Mutating a minibinder against a ParB/Sulfiredoxin domain-containing protein

The binder covered a surface made mostly of loops on a ParB/Sulfiredoxin domain-containing protein from Weeksellaceae. This surface combined hydrophobic and aromatic side chains with aspartates and a polar loop. All structures and outcomes described here were computed, and none of the binders was made or measured.

Target sequence: MENNLDSDFYKRLIDFIKNTDHILFTTHTKVCYSIIKRIHRRVLDGYGTKFGPIKIDQKTNLIVDGNHRYIAYKLANFDFETIPWNKNYSDPYNTINDFVVITNEDWDINSEKNRKYCNDDFLKDL

Starting binder, 67 residues: MSPEEILLEAVREELEGFLEKFKDSPEKVERVKRAIRVAKALLKEGKLEVAIDYAEFRVPMEARRAQ

The predicted pose of the binder on its target:
């Protein structure tokens, strides 16, 4: 199966996920490579401040919203803002080191919703 | 010694006990070693309750699941 992955970026992404001592945690087990790469490109192009703050539960350090942004910001060395946001009572508690990076799907391509940081609507407003 | 330092030392000792228990599993050893480092980093960020919860409950539970 052939992937059109940027091999240097993918290696950096996997190394970051697997080998960084993350002090934030996650409610998910999977992330989308294409979304991370798309956000990372936009951050490098100077649009990082157009994304909203990462929402974190202060009692657990769970990322309630912003898993793809966290990864992309860290890979770009972009200082990001965080905002307190309560987790749902039943949210799972997972480590970022255990994320599975999905490379064979682009979660945004067939989306009926446009998301500010993960679709072309962001670029349309520029 | 502050109460927070005493509690963290006890948690560190418990985690180091897992290193001996799991010494034949490099994956479990690395998970425990990372937990010690992450707990220290969380403490430096002023996140004592997060550090204790992670080190005391989450890592032992994950280590047991990774049999």

On the binder's second helix, Arg31 formed a salt bridge with target Asp98, and Arg34 and Arg37 paired with target Asp21. Binder Val38, Leu42 and Glu45 lay against target Ile23, while Lys47, in the following loop, hydrogen-bonded to target Gln58. On the third helix, Val50 met target Thr60 and Asn61, Tyr54 met target Phe25, and Arg58 met target Tyr93. Binder Glu62 sat near the like-charged target Asp98. Each trial mutated the parent, meaning the best design so far, and only improvements were carried forward.

Trial 1, A41L, left computed binding about the same. In the second helix, leucine rested against target Ile23, which alanine had only grazed, but binder Leu42 lost its contact with target Phe25. The gain and loss may have cancelled, and the parent stayed.

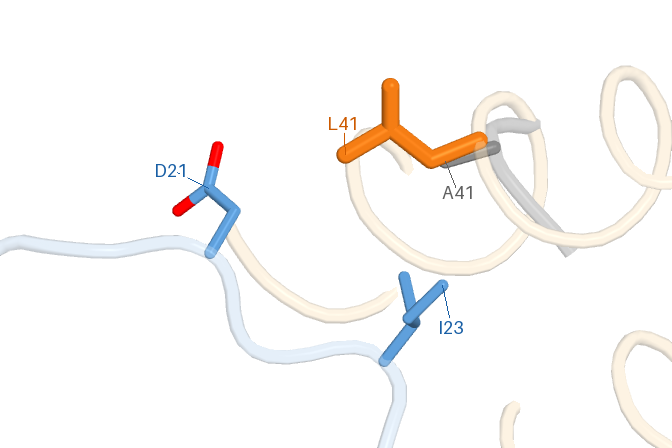
A41L is shown near target Asp21 and Ile23, with the old side chain gray, the new one orange and target residues blue. Each close-up shows one of several predicted models, with close polar atoms joined by dashes; the discussion ignores those that don't recur across predictions.

Trial 2, R37Y/V50S/D53T/R58I, was predicted to weaken binding greatly. No reliable placement of the binder emerged. The mutations removed a positive charge facing target Asp21 and a hydrophobic side chain against target Thr60 and Asn61, but their effects could not be separated.

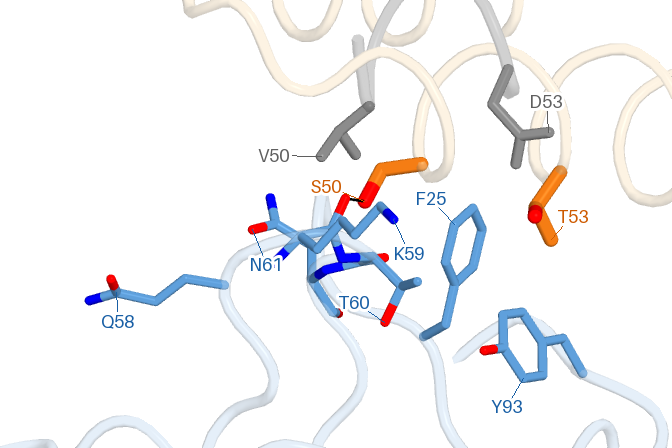
V50S and D53T are shown with target Lys59, Thr60, Asn61 and Tyr93.

In trial 3, R34E sent computed binding far down. Binder Arg34 had paired with target Asp21, hydrogen-bonded to the backbone of Lys18 and touched Asn97. The variant's position was uncertain, but glutamate cannot donate that hydrogen bond and would probably repel the aspartate.

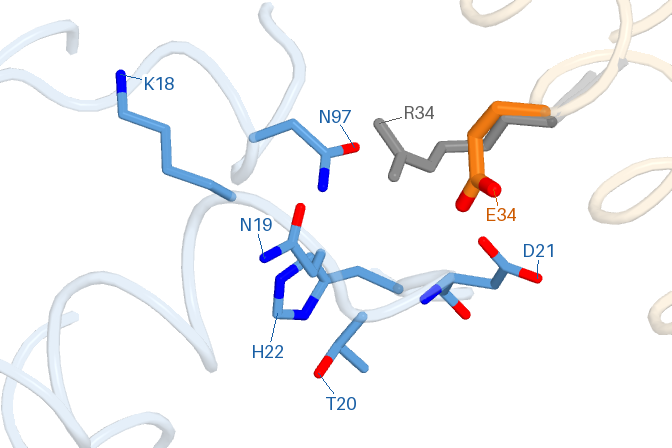
R34E is laid onto the parent's pose beside target Lys18, Asp21 and Asn97.

With R37K/V38L/K47E in trial 4, computed binding dropped sharply. The complex was too uncertain for new contacts to be read. Leucine may have fitted poorly where binder Val38 met target Asp21 and Ile23, or the other mutations may have disturbed the bonds to target Asp21 and Gln58.

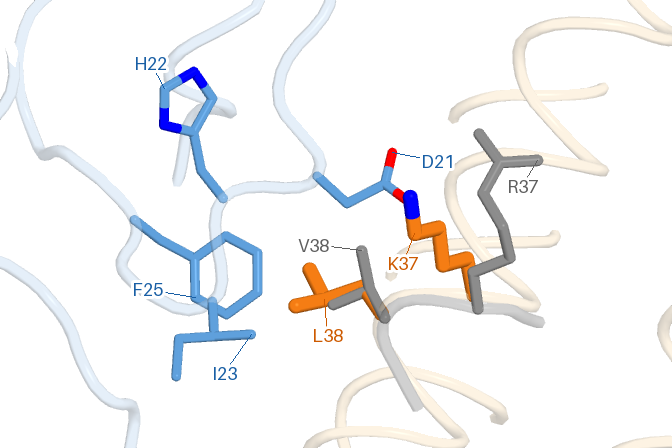
V38L and R37K are overlaid on the parent's pose near target Asp21, Ile23 and Phe25.

Trial 5, R34T, was predicted to weaken binding severely. Threonine only brushed target Asp21, without the arginine's salt bridge or its hydrogen bond to target Lys18. Since a neutral residue also fared badly, the position seemed to need arginine's reach and charge, beyond simply avoiding an acid.

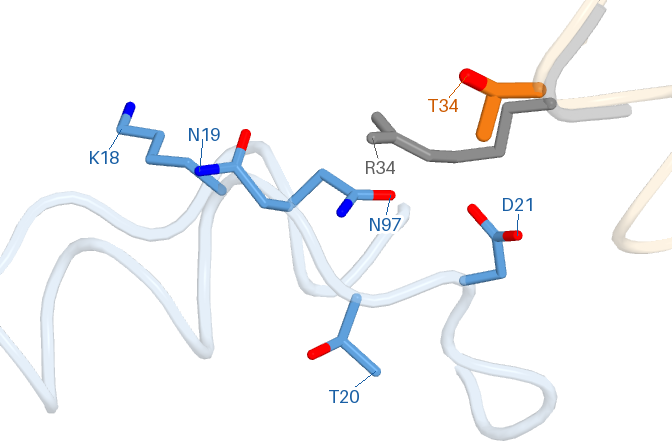
R34T is shown beside target Lys18, Asp21 and Asn97.

Trial 6 introduced E45D/K47G/R58Q, and computed binding went down steeply. The original side chains had contacted target Ile23, Gln58 and Tyr93, respectively, and the variant had no dependable bound arrangement. Glycine removed a hydrogen-bonding side chain and may have loosened the binder's loop, though its share of the loss was unknown.

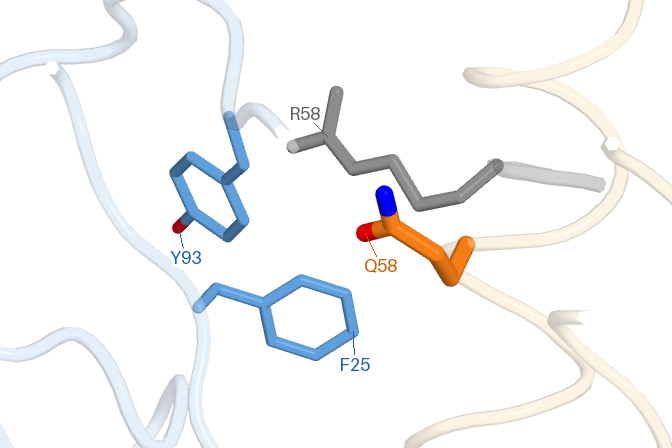
R58Q is shown with target Phe25 and Tyr93.

In trial 7, R34N/L42V/Y54E was predicted to weaken binding greatly. The binder could not be placed with confidence. Besides losing Arg34, it had a shorter side chain facing target Ile23 and Phe25, and an acid where an aromatic ring had met Phe25. Any of these could have contributed.

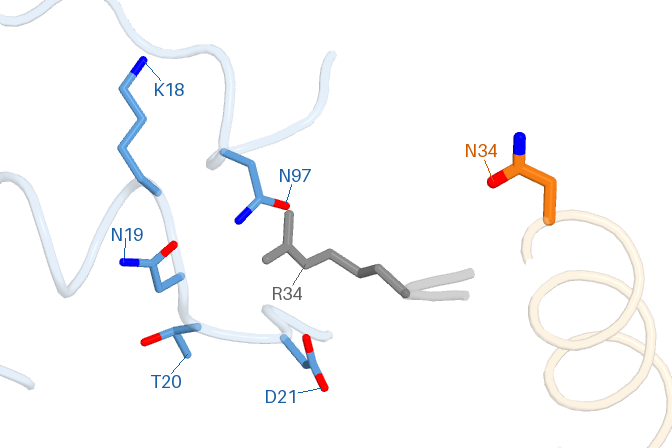
R34N is laid onto the parent's pose near target Lys18, Asp21 and Asn97.

Trial 8, D53H, was predicted to strengthen binding. In the third helix, aspartate had scarcely reached target Tyr93, whereas histidine lay against both Thr60 and Tyr93, probably because its ring offered a broader packing surface. Binder Arg34 shifted from target Asn97 to Asn19, Val38 reached target Phe25, and Val50 reached target Lys59. The gain came although binder Arg31 lost its salt bridge to target Asp98 and Arg58 left target Tyr93. This variant became the parent.

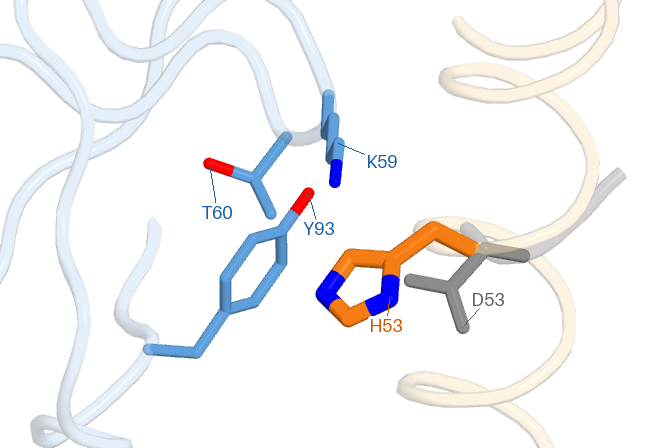
D53H is shown with target Lys59, Thr60 and Tyr93.

In trial 9, Y54N brought computed binding down. Asparagine still touched target Phe25 and added a hydrogen bond to Tyr93, and binder Arg34 regained target Asn97. However, binder Val38 lost target Phe25 and Val50 lost target Lys59. The new polar bond apparently did not repay the loss of the ring and nearby packing.

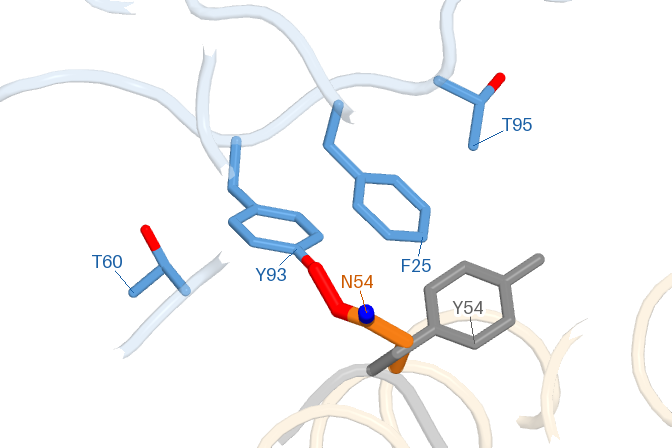
Y54N is shown among target Phe25, Thr60, Tyr93 and Thr95.

Trial 10 introduced K47Q/Y54F/F57Q, and computed binding went up. Binder Phe54 met target Tyr93 as well as Phe25, suggesting that a plain ring suited these aromatic neighbours. Binder Lys47 had by then bonded to target Gln58 and Asn61, and glutamine kept only the latter bond. Binder Gln57 preserved the contact with target Tyr93, while Val38 lost target Ile23. No mutation could be credited alone, and all three passed into the new parent.

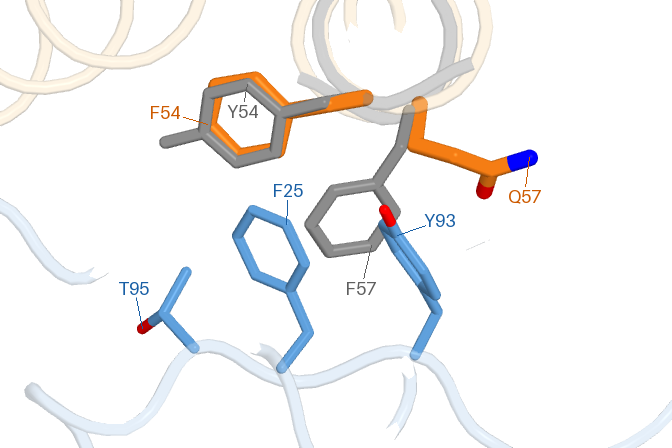
Y54F and F57Q are shown with target Phe25, Tyr93 and Thr95.

F54Q, in trial 11, was predicted to weaken binding greatly. Glutamine stayed against target Phe25 and hydrogen-bonded to the backbone of Ile23 and Thr60, but gave up Tyr93. Among other shifts, binder Val38 and Leu42 left target Phe25 as Gln57 and Arg58 moved onto it. As with asparagine, hydrogen bonds seemed a poor exchange for aromatic packing.

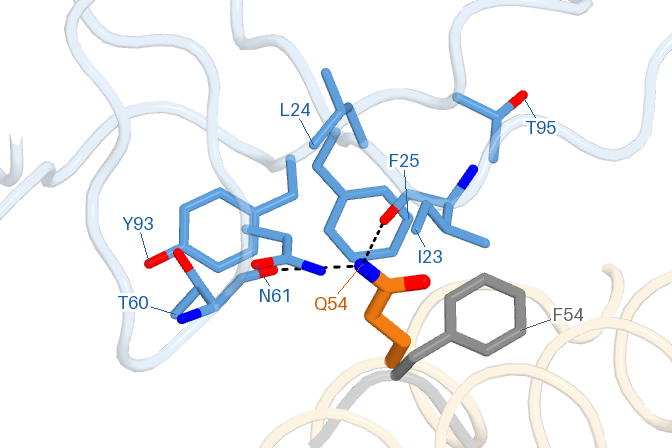
F54Q is shown with target Ile23, Phe25, Thr60 and Tyr93.

After E49G in trial 12, computed binding was essentially unchanged. Glutamate and glycine each made only glancing contact with target Lys59, and binder Val50 lost its packing there at no evident cost. The parent kept Glu49.

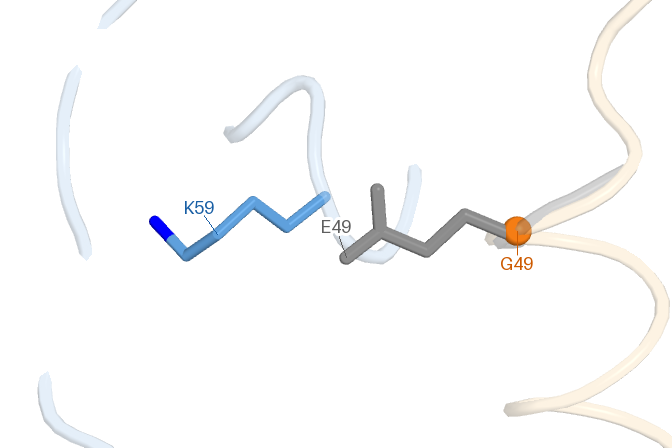
E49G is shown beside target Lys59.

Trial 13, E45A/V50S/H53P/F54W, drove computed binding far down. No trustworthy complex was obtained. Proline removed the histidine that had met target Thr60 and Tyr93 and may have distorted the third helix, while tryptophan may have been too bulky beside target Phe25. Neither idea was tested separately.

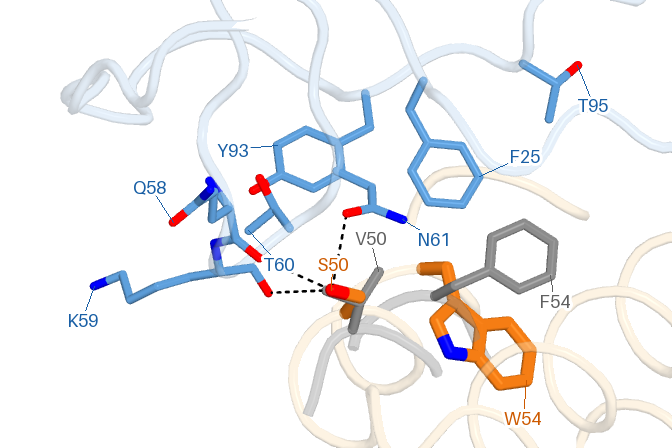
V50S and F54W are shown with target Phe25, Thr60, Asn61 and Tyr93.

Trial 14, I6R/V11A/R12L/R58M, was predicted to strengthen binding. Binder Arg58 had only skimmed target Thr95, whereas methionine settled against Tyr93 and Thr95, a plausible fit for a flexible nonpolar chain. Binder Arg65 gained a salt bridge with target Asp98, and Val38 regained target Ile23. Binder Arg37 lost its packing against target Asp21 but kept the salt bridge. The first-helix positions had no lasting target contact before or after, though indirect effects could not be excluded. All four mutations were carried forward.

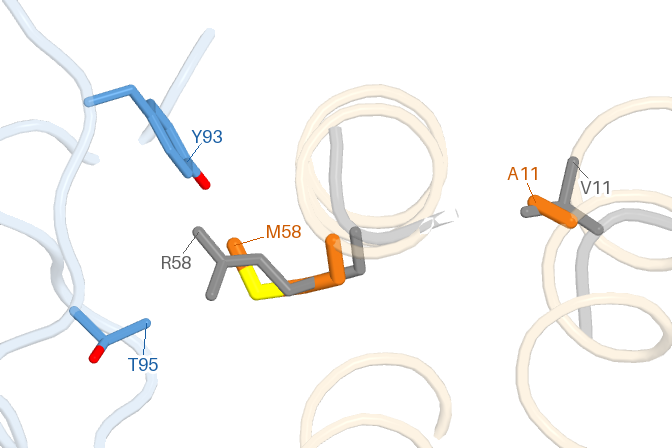
R58M and V11A are shown, with target Tyr93 and Thr95 drawn.

With R34G/V38Y/L42F/H53Q in trial 15, computed binding fell a long way. The binder's placement was unresolved. It had lost Arg34 and His53, both favored in single-mutation trials, and the larger rings may have crowded target Ile23 and Phe25.

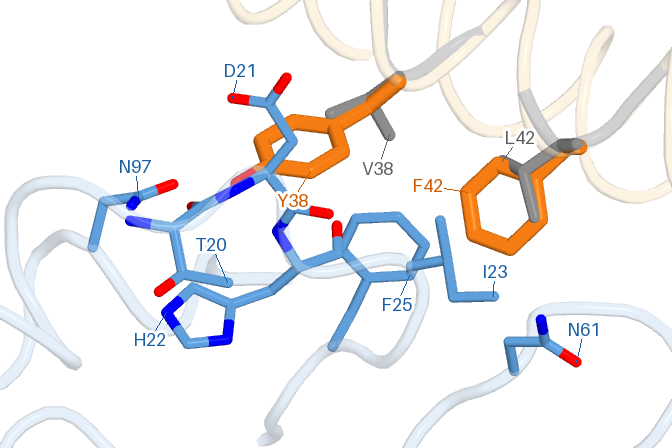
V38Y and L42F are overlaid on the parent's pose near target Asp21, Ile23 and Phe25.

In trial 16, V50I was predicted to weaken binding severely. Isoleucine contacted target Lys59, Thr60 and Asn61 just as valine had, and only the packing of binder Glu49 against target Lys59 disappeared. The contacts did not explain so large a drop.

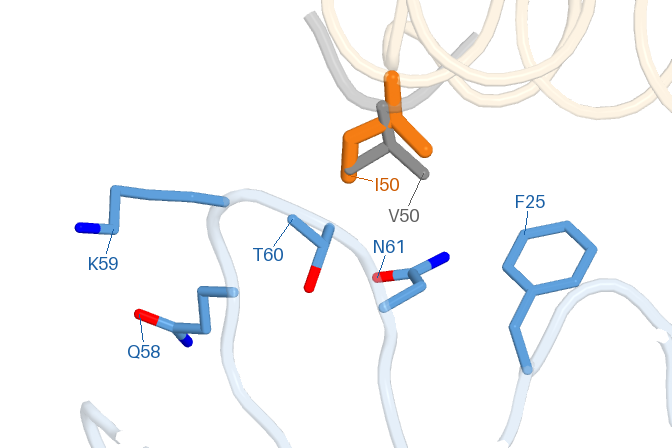
V50I is shown beside target Lys59, Thr60 and Asn61.

Trial 17 introduced L42M, and computed binding went down sharply. Methionine kept the leucine's contact with target Ile23 but lost Phe25. Binder Val38 also left target Phe25, Arg34 left target Asn19, and Gln47 lost its hydrogen bond to target Asn61. Leucine's branched shape may have helped seat the surrounding interface.

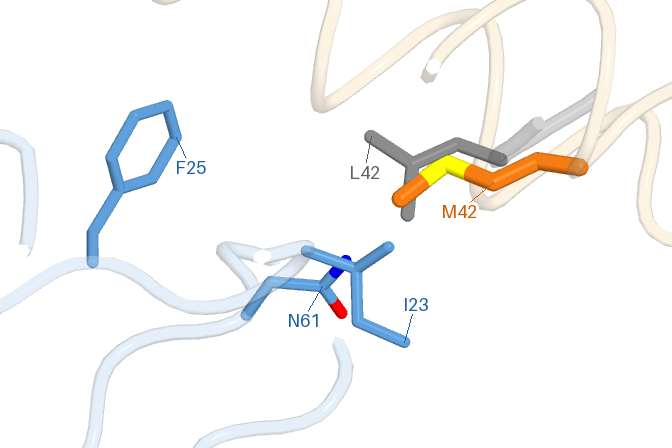
L42M is shown with target Ile23, Phe25 and Asn61.

The best design came from trial 14 and carried I6R/V11A/R12L/K47Q/D53H/Y54F/F57Q/R58M. Its predicted binding was far stronger than that of the starting binder, and its interface was modelled with confidence.

Final binder: MSPEERLLEAALEELEGFLEKFKDSPEKVERVKRAIRVAKALLKEGQLEVAIHFAEQMVPMEARRAQ

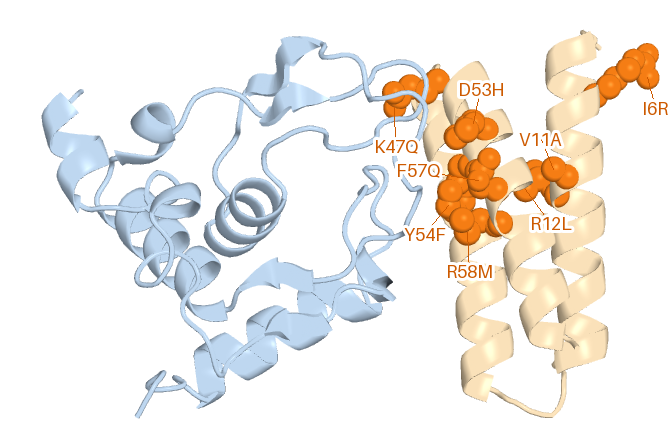
The final complex is shown with the target pale blue, the binder pale orange and side chains that differ from the start as orange spheres.

Against this target, the predictions favored arginine at binder position 34, reaching target Asp21 and the Lys18 backbone, with Arg37 sharing the aspartate. They favored branched hydrophobic residues, binder Val38 and Leu42, over target Ile23 and Phe25, and valine at position 50 against target Lys59 through Asn61. Rings suited the third helix, with His53 against target Thr60 and Tyr93, and Phe54 against target Phe25 and Tyr93. Further contacts, never tested singly, joined binder Gln47 to target Asn61, Gln57 and Met58 to target Tyr93, and Arg65 to target Asp98.

The predictions argued against short or acidic residues at binder position 34 and polar amides at 54, even when those amides added hydrogen bonds. They also disfavored the seemingly conservative L42M and V50I, suggesting that these positions needed a particular shape as well as a hydrophobic side chain.